Designing an antibody Fv against a Halobacteriovorax HPt domain

This mostly helical site on the HPt domain-containing protein from Halobacteriovorax posed a mixed chemical problem. Aromatic and aliphatic side chains lay among carboxylates and lysines, so a binder had to cover greasy surface without leaving buried polar groups unpaired. Every structure and binding outcome described here was computed, not measured.

Target sequence: MLSFDKEKLNGYFSDETEILCELIDDFFSELPSMLAPIKDSIEKADMGGLQISAHTLKGAVSNFFPPDCVEHSYELEKIGKSGVFDLNLASEHYQKLEAALQILEGELKEFSKELSG

Starting Fv: VH: QVQLVESGGGLVQPGGSLRLSCAASGLTFSEYDMNWVRQAPGKGLEWVSVIYTNRRTRYADSVKGRFTISRHNSKNTLYLEMNSLRPEDTAVYYCARNGEGNFHYMDVWGQGTTVTVSS VL: DIQLTQSPSSLSASVGDRVTITCQASQDIDILLNWYQQKPGKAPKLLIYDAVDLETGVPSRFSASGSGTDFTFTISSLQPEDIATYYCQHGPLKYAGPSTFGGGTKVEIK

The two are predicted to dock like this:
Amino acid sequence: MLSFDKEKLNGYFSDETEILCELIDDFFSELPSMLAPIKDSIEKADMGGLQISAHTLKGAVSNFFPPDCVEHSYELEKIGKSGVFDLNLASEHYQKLEAALQILEGELKEFSKELSG
Amino acid sequence: QVQLVESGGGLVQPGGSLRLSCAASGLTFSEYDMNWVRQAPGKGLEWVSVIYTNRRTRYADSVKGRFTISRHNSKNTLYLEMNSLRPEDTAVYYCARNGEGNFHYMDVWGQGTTVTVSS
Amino acid sequence: DIQLTQSPSSLSASVGDRVTITCQASQDIDILLNWYQQKPGKAPKLLIYDAVDLETGVPSRFSASGSGTDFTFTISSLQPEDIATYYCQHGPLKYAGPSTFGGGTKVEIK
């Protein structure tokens, strides 16, 4: 099964598939700049930075209804908000987030081809 | 501190035109989607329009074809050009910023500017 | 377009009471529902976003729940400063269709 909710996404965009393809393209174009601050904050034990950067990624990826991406970015946000640094837990969620985003990228790029063609 | 300040409201006759401005400070303006929301006297909130960071726009059906939202990122300013004004456009007009990361909620609001459309 | 039906349109309660407001969407909007407070003569203020998440600085007596079509907003112990009108709002996906507000709920102290 897909790692995002295709039915809800189609419901919001209906026959405006060009706009949906643009949303997909824009997200993955910006993704490296959203991930880098998360990784940097974990490396520096910057809890405030982790909270803000994880929140930003969670908001952006939520546009695709991807439960795993939302879950792991939310867990990173909560770790940052708590102010209690746990390197193992933060690193675990970051790695799972990266893996989930890689799957999502493949799936959404394939979906974008279907919409174009 | 993020601040949004609207201006340009006033009294205008039906069929007239008006341009609202919203000056933004304390943020990197170009990174945020921006909205206009209005509130008629004694009534609830009504979303009017959004302009996204890529300059795509959306409008409420009640204003389509009459209102134009725009932004000037180097001036940190949001605009609403209102044409063919009707008495039902009478309201306080707020500008509001979407949350960071392309969130779909409005986390910072201005104080509003009043538009009165009356003979 | 998504329509939001907010209930009740007004209520009166005593200080310390639990206050509950509901918002029903005309179709499944997942968690894309937000709650705002507007005090008389003031601009709206975001309280809760994404159905359940408190905005920074919002007192913990405010909470919300729901997903899909049925959403609930709660003030666990009403305070005098909570006199306001409360609005639910559907914030659609980026680039998608229009945003909508519920009709509002005016909360007063008995």

The binder's heavy- and light-chain residues carry the prefixes H: and L:, and target residues carry none. Numbering is sequential along each chain. Each variant was made from, and compared with, the reference, meaning the best design up to that point.

1. L:D30G removed a CDR-L1 aspartate that lay against K8 and F65 and formed a salt bridge with K8. The predicted verdict was much worse binding. Glycine only grazed K8, and hydrogen bonds from H:N54 to E22 and L:Y95 to D26 also disappeared, suggesting that the aspartate helped seat the wider interface.

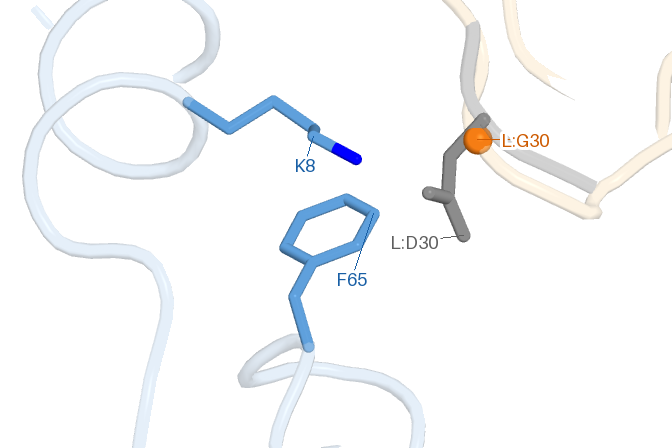
L:D30G beside K8 and F65, with the old side chain gray, the new residue orange and target residues blue. Dashes in these pictures mark polar contacts in a single prediction; the discussion ignores those that don't recur across predictions.

2. H:R56T replaced a CDR-H2 arginine that formed a salt bridge with E22. The main point was that it weakened the modelled interaction. Threonine made no lasting contact, and the hydrogen bonds from L:K94 to N63 and L:Y95 to D26 were lost. Engaging E22 probably required arginine's reach and charge.

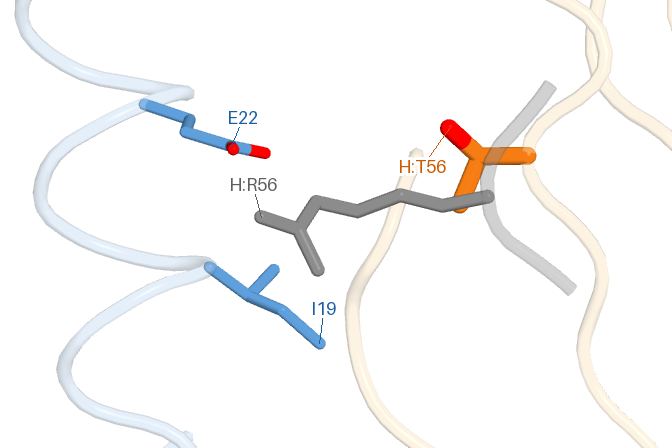
H:R56T with target residues I19 and E22.

3. H:R58H exchanged another CDR-H2 arginine, the salt-bridge partner of E16. This variant lost a great deal of predicted affinity. It could not be placed reliably on the target, so its contacts offered no explanation, although a shorter, mostly neutral histidine would be a poor partner for glutamate.

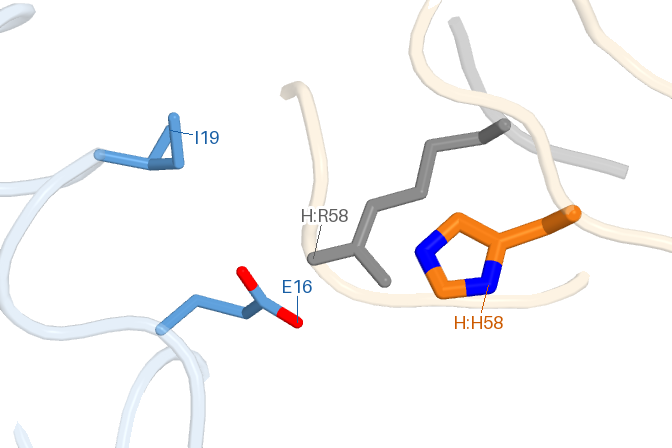
H:R58H with target residues E16 and I19.

4. H:N102S shortened a CDR-H3 residue that brushed G59 and A60. Relative to the reference, computed affinity was raised, and the mutation was carried forward. Serine touched the same residues lightly, along with N63. These faint contacts hardly explained the gain, but a smaller side chain may have fitted more comfortably against the helix.

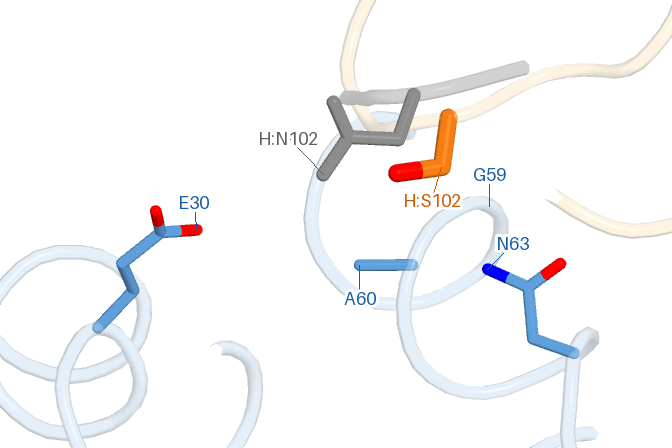
H:N102S with target residues G59, A60 and N63.

5. L:K94Y put an aromatic ring in CDR-L3, where lysine rested on L23 and made a backbone hydrogen bond to N63. Binding, as predicted by the model, worsened sharply. Tyrosine kept those contacts and new ones appeared elsewhere, but H:N54 and L:Y95 both let go of E22. The ring may have displaced its neighbours, or the positive charge may have mattered near this acidic stretch.

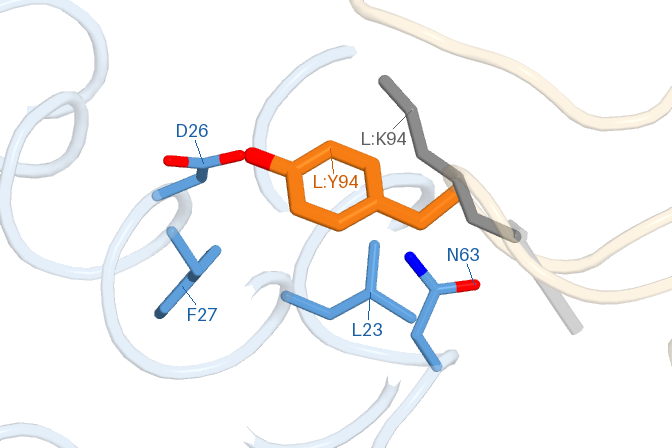
L:K94Y with target residues L23, D26, F27 and N63.

6. H:Y105F took the hydroxyl from a CDR-H3 tyrosine that hydrogen-bonded to H55. The upshot was a weaker predicted interaction. Phenylalanine found no stable contact with the target, which implied that the hydroxyl was what tied this residue to H55.

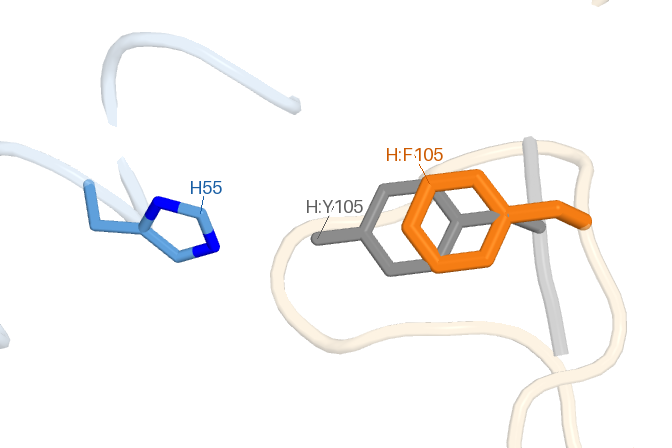
H:Y105F with target residue H55.

7. L:L93T placed a smaller, polar residue where a CDR-L3 leucine nestled among Y12, F13, N63 and F65. The variant roughly kept its computed affinity and was not adopted. Threonine retained Y12 and N63, while L:D53 gained a salt bridge to K58 and a hydrogen bond to Y74, perhaps offsetting the lost phenylalanine contacts.

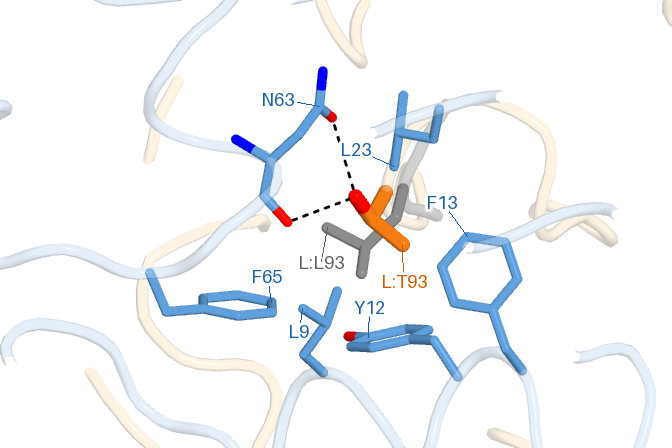
L:L93T with target residues Y12, F13, N63 and F65.

8. L:Y95H altered a CDR-L3 tyrosine that lay across I19, E22 and L23 and hydrogen-bonded to D26. Against the reference, expected affinity was greatly lowered. Histidine held only I19, and the L:K94 backbone bond to N63 was lost. New salt bridges to K8 and K58 elsewhere did not compensate, and the smaller, more polar ring seemed unable to span this patch.

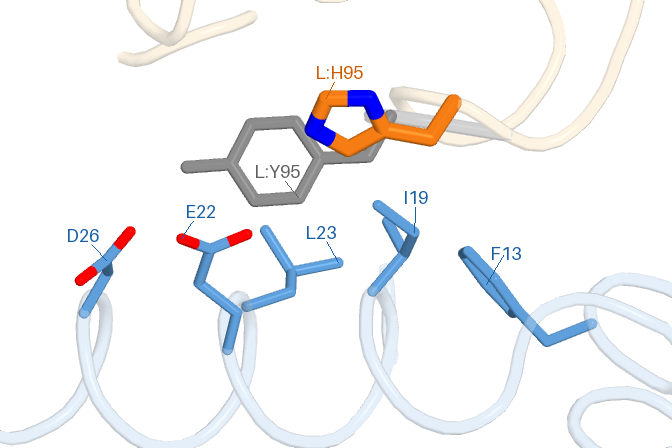
L:Y95H with target residues I19, E22, L23 and D26.

9. H:Y105I substituted a branched aliphatic side chain for the tyrosine bonded to H55. The computed verdict was worse binding. Like phenylalanine, isoleucine made no persistent contact, although L:D53 picked up K58 and Y74. Hydrophobicity alone apparently could not replace a long side chain with a polar tip.

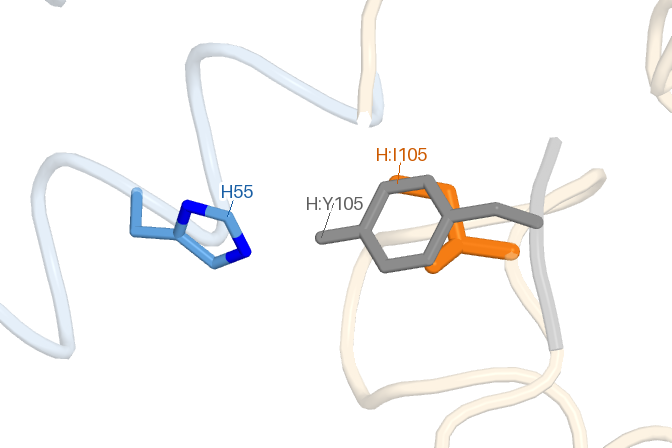
H:Y105I with target residue H55.

10. H:S102L enlarged the serine that skimmed G59, A60 and N63. This mutation greatly weakened the predicted interaction. No trustworthy arrangement of the complex emerged, so the cause remained uncertain. With serine ahead of asparagine and leucine far behind serine, the likeliest reading was a tight space unsuited to hydrophobic bulk.

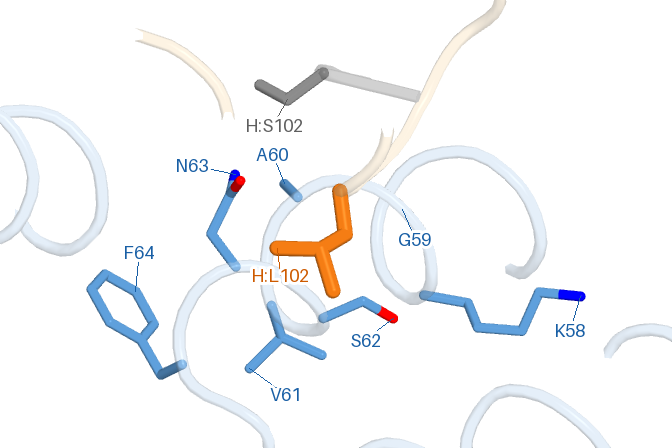
H:S102L laid onto the earlier design's pose, with target residues K58 through F64.

11. H:E100T replaced a CDR-H3 glutamate that leaned against T56. The variant gained predicted affinity and became the reference. Threonine hydrogen-bonded to T56, and a short, neutral side chain with a polar partner probably cost less to bury than a carboxylate without one.

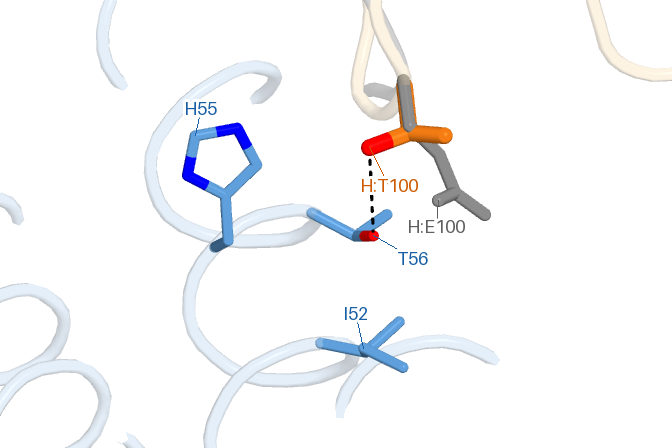
H:E100T with target residues I52, H55 and T56.

12. L:Y95F deleted the hydroxyl that bonded to D26 from the ring covering I19, E22 and L23. Compared with the reference, modelled affinity was lowered. Phenylalanine still touched all of these residues but could not make the hydrogen bond, and a new salt bridge from L:K94 to D26 did not make up the difference. Together with the larger loss for histidine, this suggested that both ring and hydroxyl contributed.

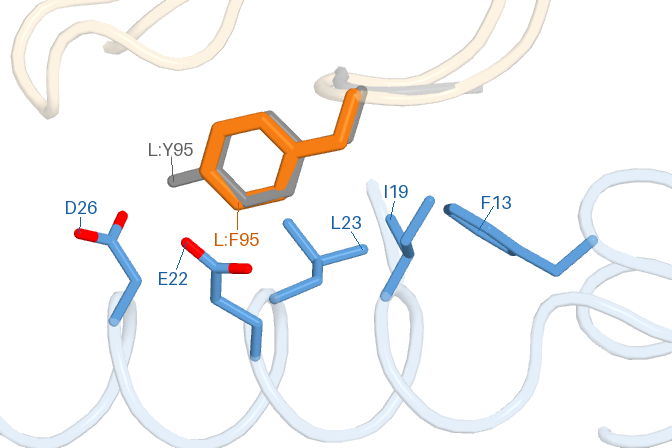
L:Y95F with target residues I19, E22, L23 and D26.

13. H:G101F added a large side chain to a CDR-H3 glycine whose backbone hydrogen-bonded to that of A60. Predicted binding worsened. The ring lay against A60, but the backbone bond vanished, as did the contact of H:F103 with K58. Glycine probably allowed a close approach of the main chains that phenylalanine obstructed.

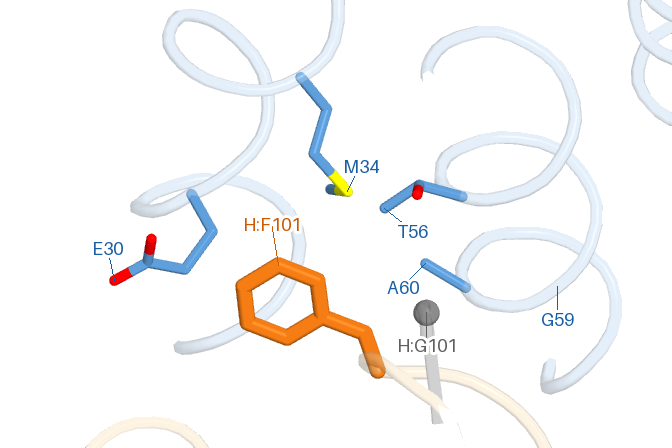
H:G101F with target residues E30, M34, T56, G59 and A60.

14. L:K94L swapped leucine for the lysine that contacted L23 and bonded through its backbone to N63. Its effect was to weaken the computed interaction. Both contacts survived and L:D53 gained a hydrogen bond to Y74, so the contacts did not explain the loss. Leucine and tyrosine both removed a positive charge, making attraction to the acidic surface around D26 a plausible role for lysine.

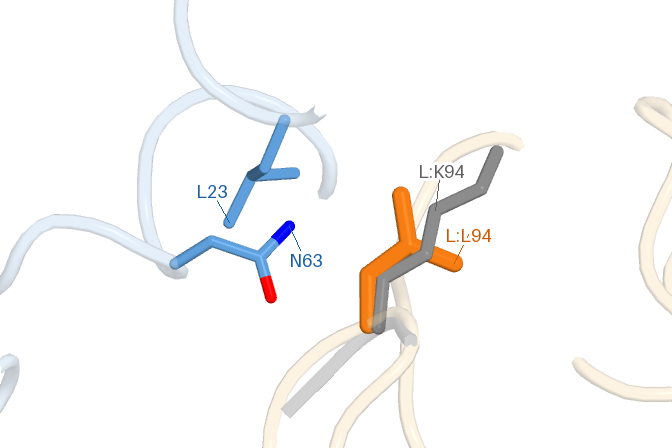
L:K94L with target residues L23 and N63.

15. H:F103Y added a hydroxyl to a CDR-H3 ring that sat against H55, K58 and G59. This variant gained affinity in the prediction and became the reference. Tyrosine stayed against H55 and G59, hydrogen-bonded to their backbones, and made further hydrogen bonds to H55 and K58. It apparently satisfied polar groups that phenylalanine could only cover.

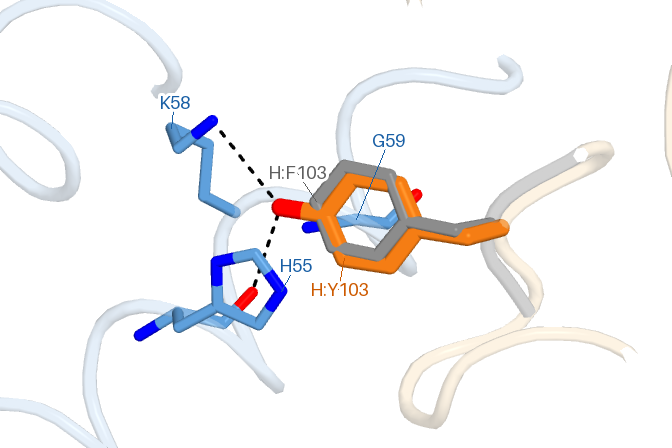
H:F103Y with target residues H55, K58 and G59.

16. L:D30G was tried again in the updated reference, where the aspartate still touched F65 and paired with K8. Relative to that design, predicted affinity was lowered. Glycine again made only glancing contact with K8, this time without losses elsewhere, which suggested that the aspartate's local contacts mattered in themselves.

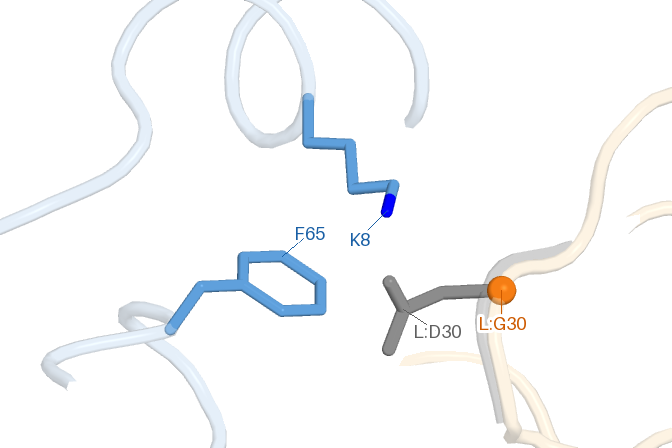
L:D30G with target residues K8 and F65.

The best design overall was variant 15, which combined H:E100T, H:N102S and H:F103Y, all in CDR-H3. Its predicted binding was far better than that of the starting Fv, and its interface was modelled with confidence.

Final Fv: VH: QVQLVESGGGLVQPGGSLRLSCAASGLTFSEYDMNWVRQAPGKGLEWVSVIYTNRRTRYADSVKGRFTISRHNSKNTLYLEMNSLRPEDTAVYYCARNGTGSYHYMDVWGQGTTVTVSS VL: DIQLTQSPSSLSASVGDRVTITCQASQDIDILLNWYQQKPGKAPKLLIYDAVDLETGVPSRFSASGSGTDFTFTISSLQPEDIATYYCQHGPLKYAGPSTFGGGTKVEIK

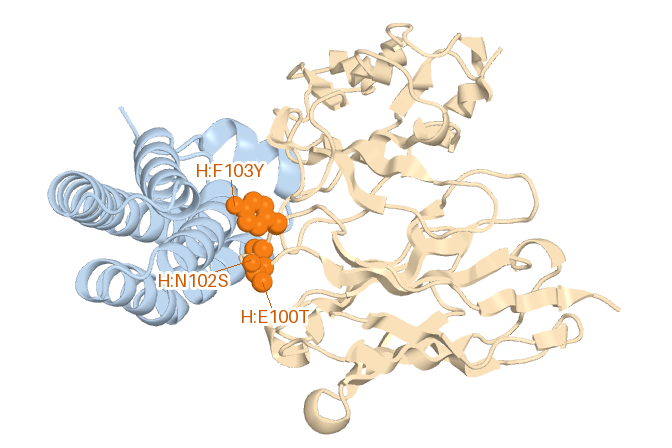
The whole final complex, with the target pale blue, the binder pale orange and side chains that differ from the start as orange spheres.

Along the target helix from H55 to N63, the predictions favored small residues and well-placed hydroxyls: H:T100 for T56, H:G101 for the backbone of A60, a compact H:S102, and tyrosines at H:103 and H:105 around H55. Bulk at H:101 or H:102 was disfavored, as were purely hydrophobic side chains at H:105.

Elsewhere they favored complementary charge, with H:R56 facing E22, H:R58 facing E16, L:D30 facing K8, and lysine retained at L:94. The patch formed by I19, L23 and D26 was best served by the ring and hydroxyl of L:Y95. L:L93 covered the aromatic cluster of Y12, F13 and F65, though it tolerated threonine. The changes to avoid, on these predictions, were those that gave up a charge or a hydrogen bond, even when the packing was preserved.